The target was a bacterial VOC domain-containing protein, or possibly one domain of it, with this sequence: MDTMVFINLPVDDLDRSVAFYQELGYSVNPAFTDETAASIVISDTIYLMLLTKPKFAEFTDKTIAGPDTIEVINSLSVPSKDEVHRIVDAAVLAGGDEDRPAMDLGFMYQRSFADPDGHRWEYVWMDPQAAEDGPHEQ

The starting binder was a nanobody of 113 residues: DVQLVESGGGLVQPGGSLRLSCAASESISSLYRLAWYRQGPGEQRELVAVIYVDGYTIYADSVKGRFTISRDNAKNMVYLLMSNLRPEDTAVYYCNRKKKRPWGQGTQVTVSS

Predicted starting complex, target first:
Amino acid sequence: MDTMVFINLPVDDLDRSVAFYQELGYSVNPAFTDETAASIVISDTIYLMLLTKPKFAEFTDKTIAGPDTIEVINSLSVPSKDEVHRIVDAAVLAGGDEDRPAMDLGFMYQRSFADPDGHRWEYVWMDPQAAEDGPHEQ
Amino acid sequence: DVQLVESGGGLVQPGGSLRLSCAASESISSLYRLAWYRQGPGEQRELVAVIYVDGYTIYADSVKGRFTISRDNAKNMVYLLMSNLRPEDTAVYYCNRKKKRPWGQGTQVTVSS
């Protein structure tokens, strides 16, 4: 059994956040969703746990990061440049903030956005052949 | 910092057409993206269309096939050509390059018989 990751994100409006991630194409697990929390399925091993801020605060005494502070950058690989475009276009149309230019190195393509609560996401494609060969042989 | 000023709004009948203009104070040729947003009465501001530096475009589903975003780098202009207008297109329309930048005054579009 592979290790799983559960990314806990505090949100101001749970329904808004659920709708946002559904627009990206992710499923909700309704069995783990109530008025304080929602489970978003990214993959078999990667989950978001969207939590209201009062619920999130039950697990920490630390201050939740504000709009001018950084918490973490979540970066996900995708199988094609087209998939980078599909997901990020959906995010932008759903109210995400694409505040940085794309990074295009030819062998790697990345776009990024902030969700409605300011949580940062990057979606990355890397050409498998270029990554395997490296910049030099020998 | 680039200033963006919207114009071209007005009163139009359902099914009509209108072209909005966004005049930039500086060159737009290297700006990564430029976008039109709108805000209807009592509604949140929503994204309508985006044009990227390489000419790639995206549209909200509600306007796809009816609206066309374009840019004229020589004139430092961004346009939104709106066709087959509906009453639900009534809104103040804004041009912006980034969501966090200050918003202009916008230009009012009213679709009413």

The site comprised the target's helical residues H85, D89, V92 and L93, a loop running from G95 to P101, and nearby R111 and P116. It offered a small hydrophobic patch at V92 and L93 beside an acidic stretch, D97, E98 and D99. Every structure and binding outcome described here was computed, and none was measured. Residues are numbered sequentially along each chain, without an antibody numbering scheme.

In the starting model, the binder's Y32 and R33 in CDR1 and Y52 in CDR2 converged on target E98. Binder Y56 hydrogen-bonded to target D89, while framework L47 and CDR2's I58 covered the hydrophobic patch. From CDR3, K99 reached the backbone of target G95. Each mutant was built from, and compared with, the best design so far, called the incumbent.

The first mutant combined Y32→N with K98→T, and its predicted interaction with the target suffered badly. The binder's Y32 had hydrogen-bonded to target E98 and lain against E98, P101 and A102, whereas its K98 only grazed target D99. The mutant could not be placed on the target with confidence. Asparagine can form hydrogen bonds but lacks a broad ring, so the lost packing was the likelier cause, though the two changes were not separated.

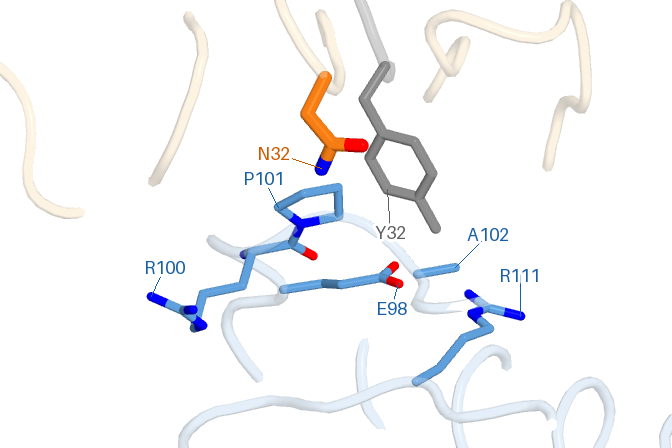
Binder change Y32→N near target E98, P101 and A102, with the old side chain in gray, the new one in orange and target residues in blue. Only one of the repeated predictions is pictured each time, with dashes for its possible hydrogen bonds; some don't hold up in repeat predictions, and the text doesn't count them.

With K98→G and K99→P together in CDR3, predicted affinity rose. Binder G98 made no lasting contact, and P99 gave up the lysine's hydrogen bond to the backbone of target G95 while still resting on target D97. Removing positive charges beside an acidic loop might seem costly, but neither lysine had formed a salt bridge. Glycine permits unusual backbone angles and proline restricts them, so the pair may have given CDR3 a more suitable shape. This mutant became the incumbent.

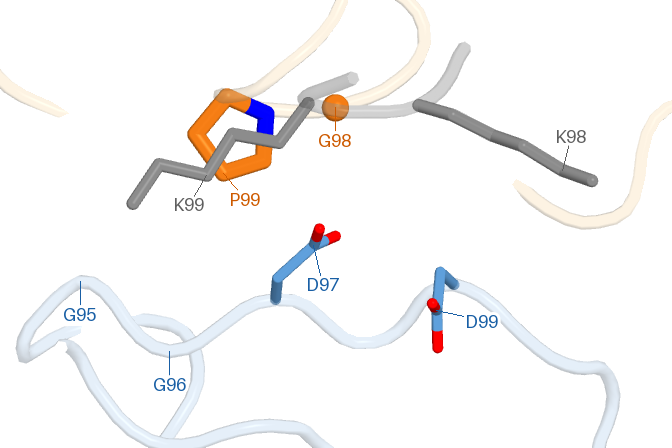
Binder changes K98→G and K99→P beside target G95, G96, D97 and D99.

The reversion P99→K was modelled to bind worse. The binder's lysine recovered its hydrogen bond to target G95, but the proline's packing on target D97 was gone. Because G98 stayed in place, this comparison showed that the proline itself contributed. A compact, rigid residue apparently offered more here than a hydrogen bond from a long, flexible one.

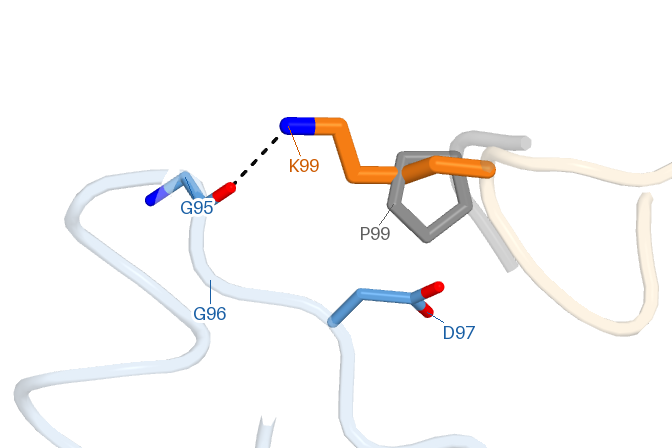
Binder change P99→K beside target G95, G96 and D97.

Y32→L with Y52→I performed far worse than the incumbent in the prediction. Both binder tyrosines had hydrogen-bonded to target E98 and packed against it, with Y52 also bonding to target R111 and Y32 to the backbone of target A102. No reliable binding arrangement emerged for the mutant. The aliphatic replacements kept hydrophobic bulk but removed flat rings and hydroxyl groups at once, leaving it unclear which loss mattered most.

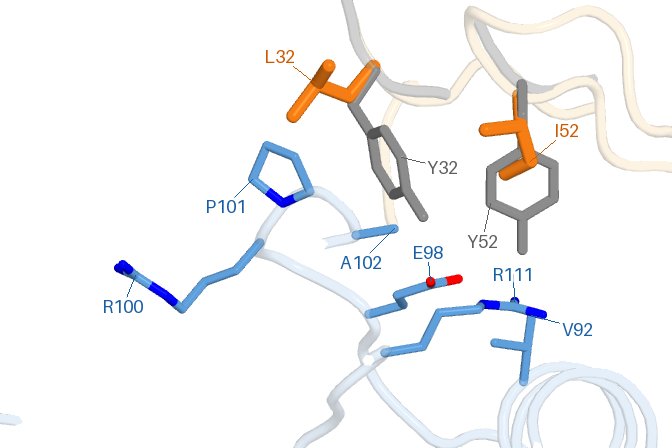
Binder changes Y32→L and Y52→I, laid onto the earlier design's pose, near target E98, P101, A102 and R111.

Under Y32→R and Y52→F, the computed interaction also suffered severely, and the binder's position was again uncertain. Arginine could in principle pair with target E98, but it would make a poor substitute for a ring lying along target R100 and P101. Phenylalanine at binder position 52 kept the ring but could not hydrogen-bond to target E98 or R111. Either change could have been responsible.

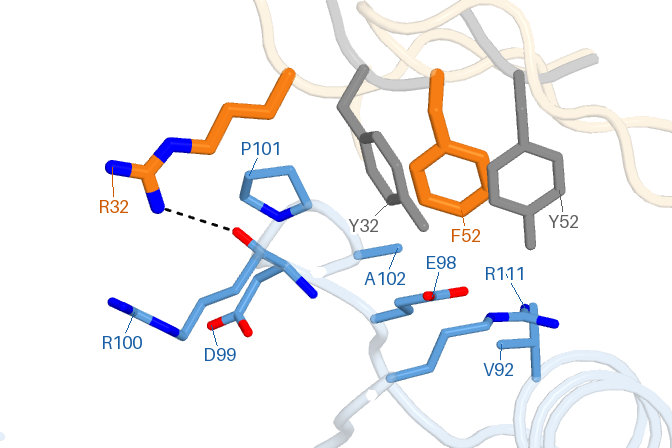
Binder changes Y32→R and Y52→F near target E98, R100, P101 and R111.

When the binder carried I58→R alone, its expected affinity fell steeply. The isoleucine had sat against target D89, V92 and L93, and with arginine there was no dependable model of the complex. Although D89 offered a possible salt bridge, the rest of this pocket was hydrophobic. Placing a long, charged side chain over it probably cost more than any ion pair could repay.

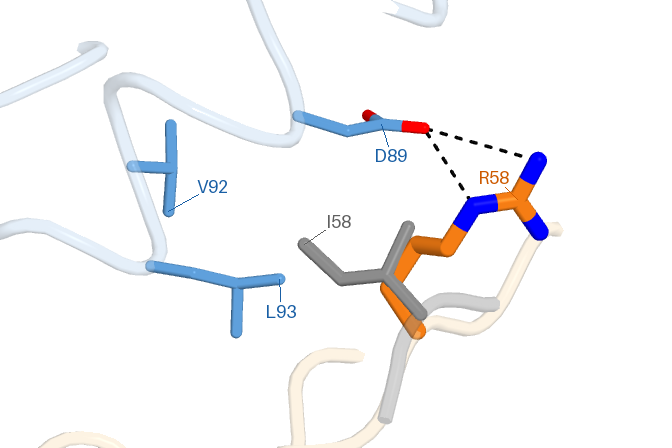
Binder change I58→R facing target D89, V92 and L93.

The mutant with Y32→F and Y59→A was predicted to bind better. Binder F32 lost the tyrosine's hydrogen bonds to target E98 and A102, but its ring lay along target E98, D99, R100 and P101, with D99 a new contact. Position 59 in CDR2 merely brushed target L93 before and after. The hydroxyl at position 32 was therefore dispensable, and a plain ring may have settled better against the loop, although the gain could not be assigned to either change alone. Both were carried forward in the new incumbent.

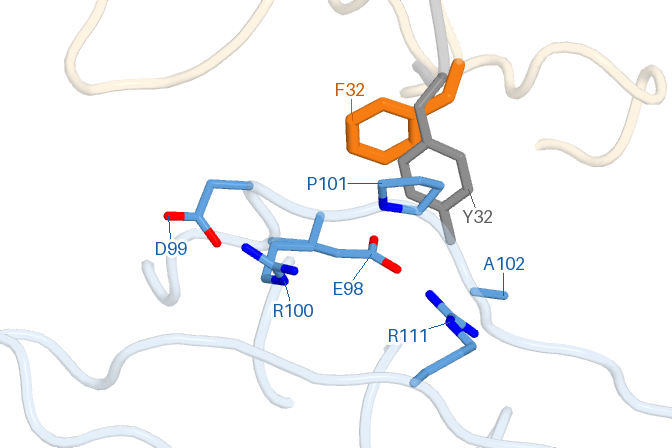
Binder change Y32→F against target E98, D99, R100 and P101.

F32→W performed worse than the incumbent in the model. The binder's tryptophan touched the same target residues, E98 through P101, so the contacts did not explain the decline. The larger ring system reached no new partner and may have fitted less comfortably.

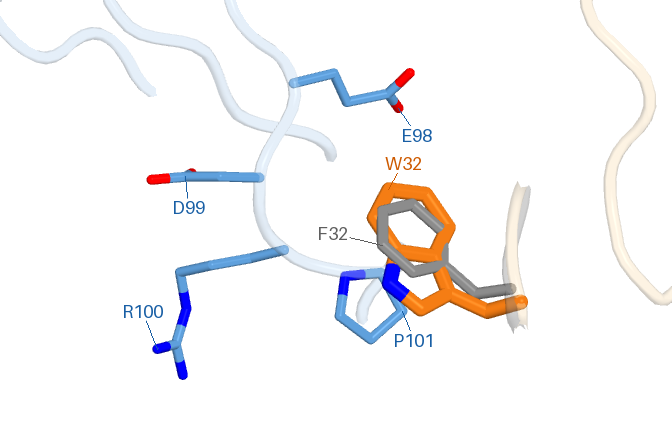
Binder change F32→W against target E98, D99, R100 and P101.

The predicted interaction benefited from R33→K. The binder's arginine had formed a salt bridge with target E98 and a hydrogen bond to its backbone. Lysine kept the backbone bond and packed against E98, without the salt bridge. Its slimmer tip may have been easier to accommodate where binder F32 and Y52 already crowded around the same glutamate. K33 joined the incumbent, showing that a salt bridge can be given up profitably.

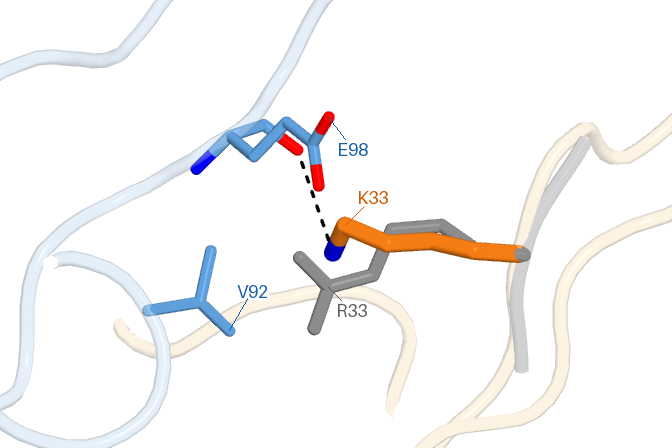
Binder change R33→K near target V92 and E98.

With T57→I and P99→K, computed affinity dropped sharply. Position 57 in CDR2 had no persistent contact with the target as either residue. Binder K99 again bonded to the backbone of target G95 and this time also lay against D97, but elsewhere binder K33 lost its packing on target E98, as did binder K100 on target D97. The result agreed with the earlier preference for proline, and its greater size could have reflected I57 or the changed background.

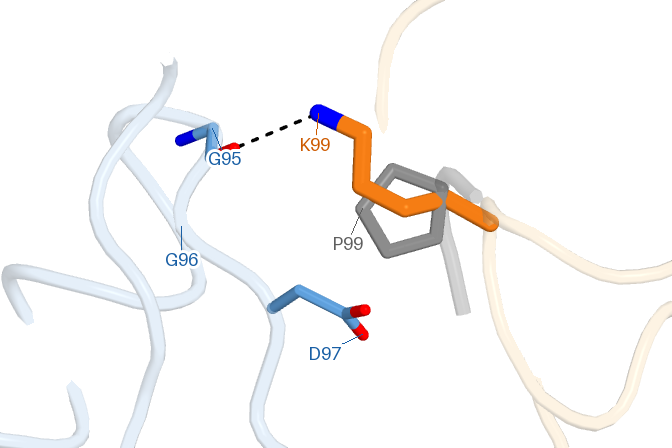
Binder change P99→K beside target G95, G96 and D97.

For Y52→N with I58→L, the modelled interface bound far worse. Binder N52 scarcely reached target E98, and the tyrosine's hydrogen bonds to E98 and R111 disappeared. Binder L58 still contacted target D89, V92 and L93. Binder K33 gained a salt bridge to target D97, while binder K100 lost its contact there. Asparagine seemed too short for position 52, but the leucine could also have contributed.

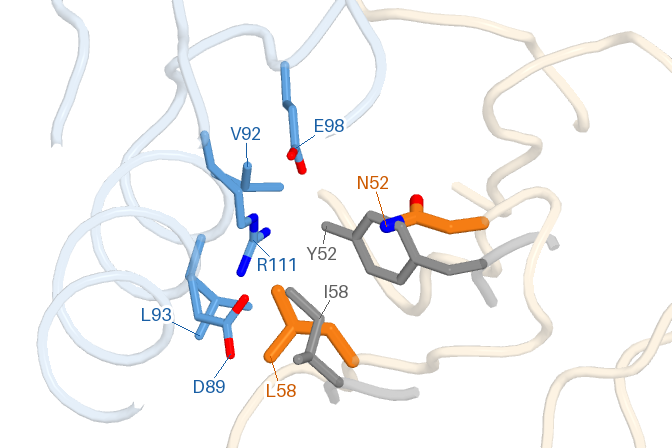
Binder changes Y52→N and I58→L near target D89, V92, L93, E98 and R111.

P99→S was predicted to perform worse than the incumbent. The binder's serine had no stable contact where proline had rested on target D97, and binder K33 stopped packing against target E98. Since a small replacement and a long one had both fallen short, proline's ring and backbone constraint seemed to matter more than size alone.

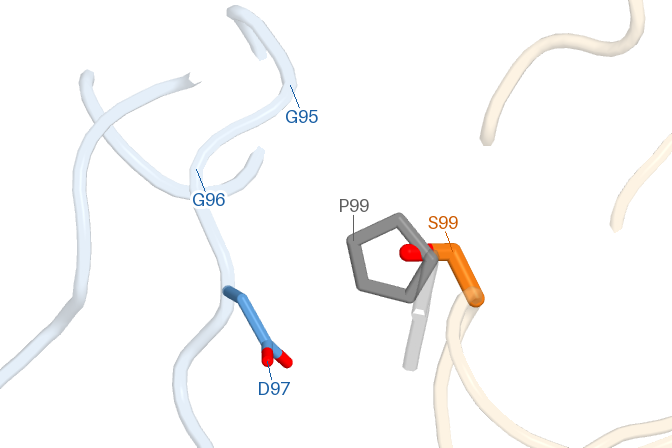
Binder change P99→S beside target G95, G96 and D97.

Under I58→L and G98→V, the computed interaction suffered heavily. Binder L58 retained target D89 and V92 but lost L93. Binder V98 packed on target D99, where glycine had only skimmed D97, and binder K100 lost its hold on D97. Valine may have distorted a loop that relied on glycine's freedom, or leucine may have covered the hydrophobic patch less well. The new contact did not compensate.

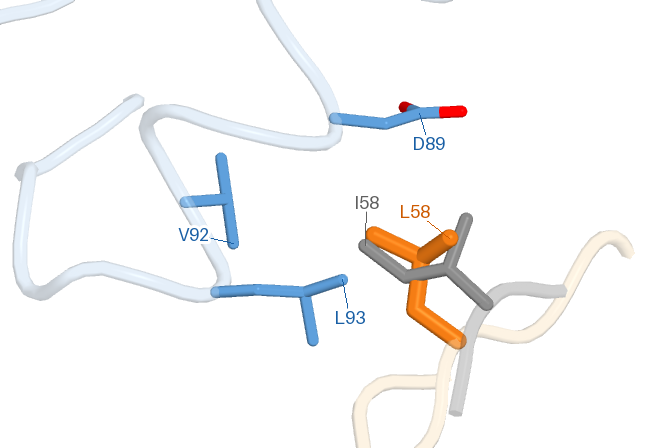
Binder change I58→L facing target D89, V92 and L93.

V50→I with A59→P, both in CDR2, lowered the expected affinity greatly. Binder I50 pressed on target V92, which the valine had hardly touched, but binder I58 lost its own contact with V92. Binder P59, like alanine, stayed at the edge of target L93. The added bulk may have displaced I58, or proline may have disturbed the backbone next to it.

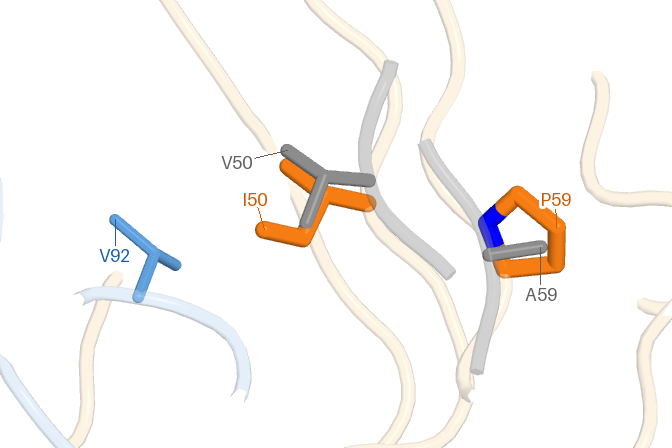
Binder changes V50→I and A59→P near target V92.

For Y52→Q, the predicted interface bound about as well as the incumbent's. The binder's glutamine kept a hydrogen bond to target E98, while losing the ring's packing and the bond to target R111. Nearby contacts rearranged: binder Y56 bonded to and packed against target H85, binder K33 traded packing on target E98 for a salt bridge to D97, and binder K100 left D97. Glutamine is longer than asparagine, which suggested that reaching E98 with a polar group mattered more than being aromatic. With no clear gain, the incumbent kept Y52.

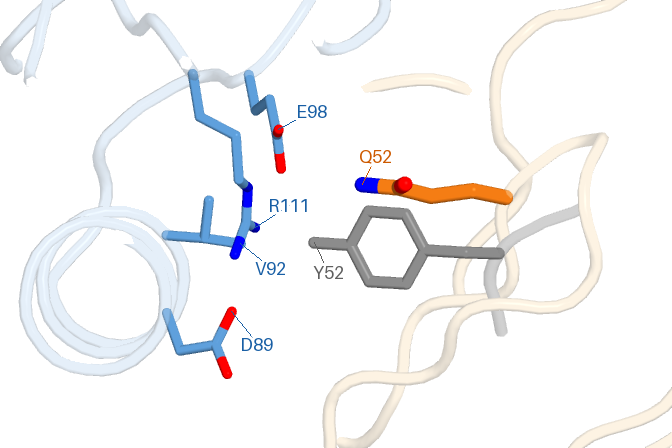
Binder change Y52→Q near target D89, V92, E98 and R111.

K33→G with Y52→R performed far below the incumbent in the prediction, giving no trustworthy placement on the target. Glycine removed the binder side chain that had bonded to the backbone of target E98. Arginine at position 52 had length and hydrogen-bond donors, but would have brought positive charge close to target R111. Disturbing both partners of E98 together probably undermined the site, though their separate effects remained unknown.

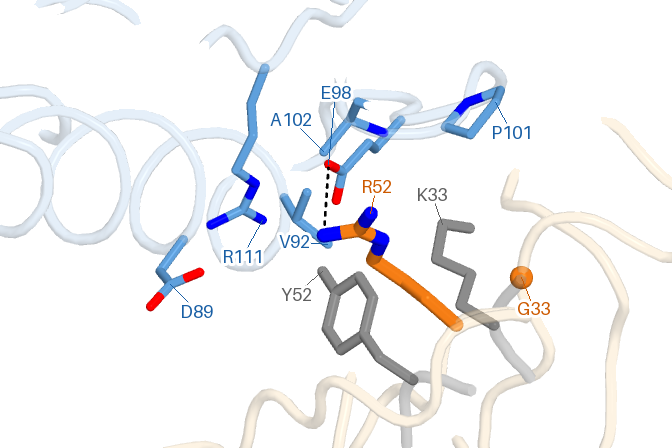
Binder changes K33→G and Y52→R near target D89, E98 and R111.

With Y56→F and I58→L, the modelled interaction suffered greatly. Binder F56 could not hydrogen-bond to target D89 and made only glancing contact with it, while binder L58 kept D89 but lost target V92 and L93. Binder Y52 also lost its bond to target R111 and binder K100 its contact with target D97, although binder K33 formed a salt bridge there. Every mutant containing L58 had fared much worse, which cast suspicion on leucine's different branching, but it was never tested alone.

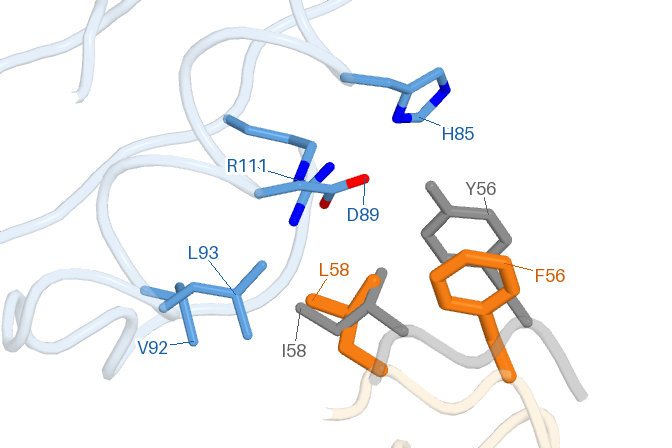
Binder changes Y56→F and I58→L near target H85, D89, V92 and L93.

The best design overall carried Y32→F, R33→K, Y59→A, K98→G and K99→P. It was predicted to bind far better than the starting nanobody, with a confidently modelled interface, and had this sequence: DVQLVESGGGLVQPGGSLRLSCAASESISSLFKLAWYRQGPGEQRELVAVIYVDGYTIAADSVKGRFTISRDNAKNMVYLLMSNLRPEDTAVYYCNRGPKRPWGQGTQVTVSS

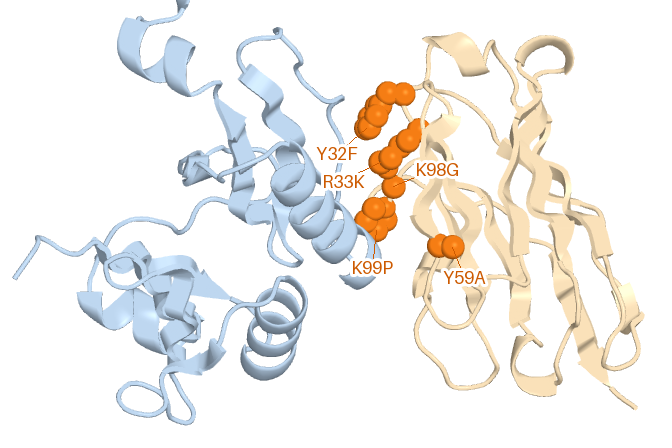
The final complex, with the target in pale blue, the binder in pale orange and side chains that differ from the start as orange spheres.

The predictions favored a binder that closely surrounded target E98 while covering target V92 and L93. Around E98, they favored phenylalanine at binder position 32 to lie along the loop, lysine at 33 to bond to its backbone, and a long, neutral hydrogen-bonding residue at 52, either tyrosine or glutamine. On the helix, the best design kept L47 and I58 over the hydrophobic patch and Y56 bonded to target D89. In CDR3, the predictions favored proline at 99, preceded by glycine, with P99 and K100 resting on target D97.

Single changes argued against tryptophan at binder position 32, arginine at 58, and lysine or serine at 99. Paired changes, less conclusively, argued against losing the ring at 32, short or nonpolar residues at 52, removing the hydroxyl at 56, leucine at 58 and extra bulk at 50 or 98. Although the site was acidic, the predictions rewarded close fit more consistently than added positive charge or salt bridges.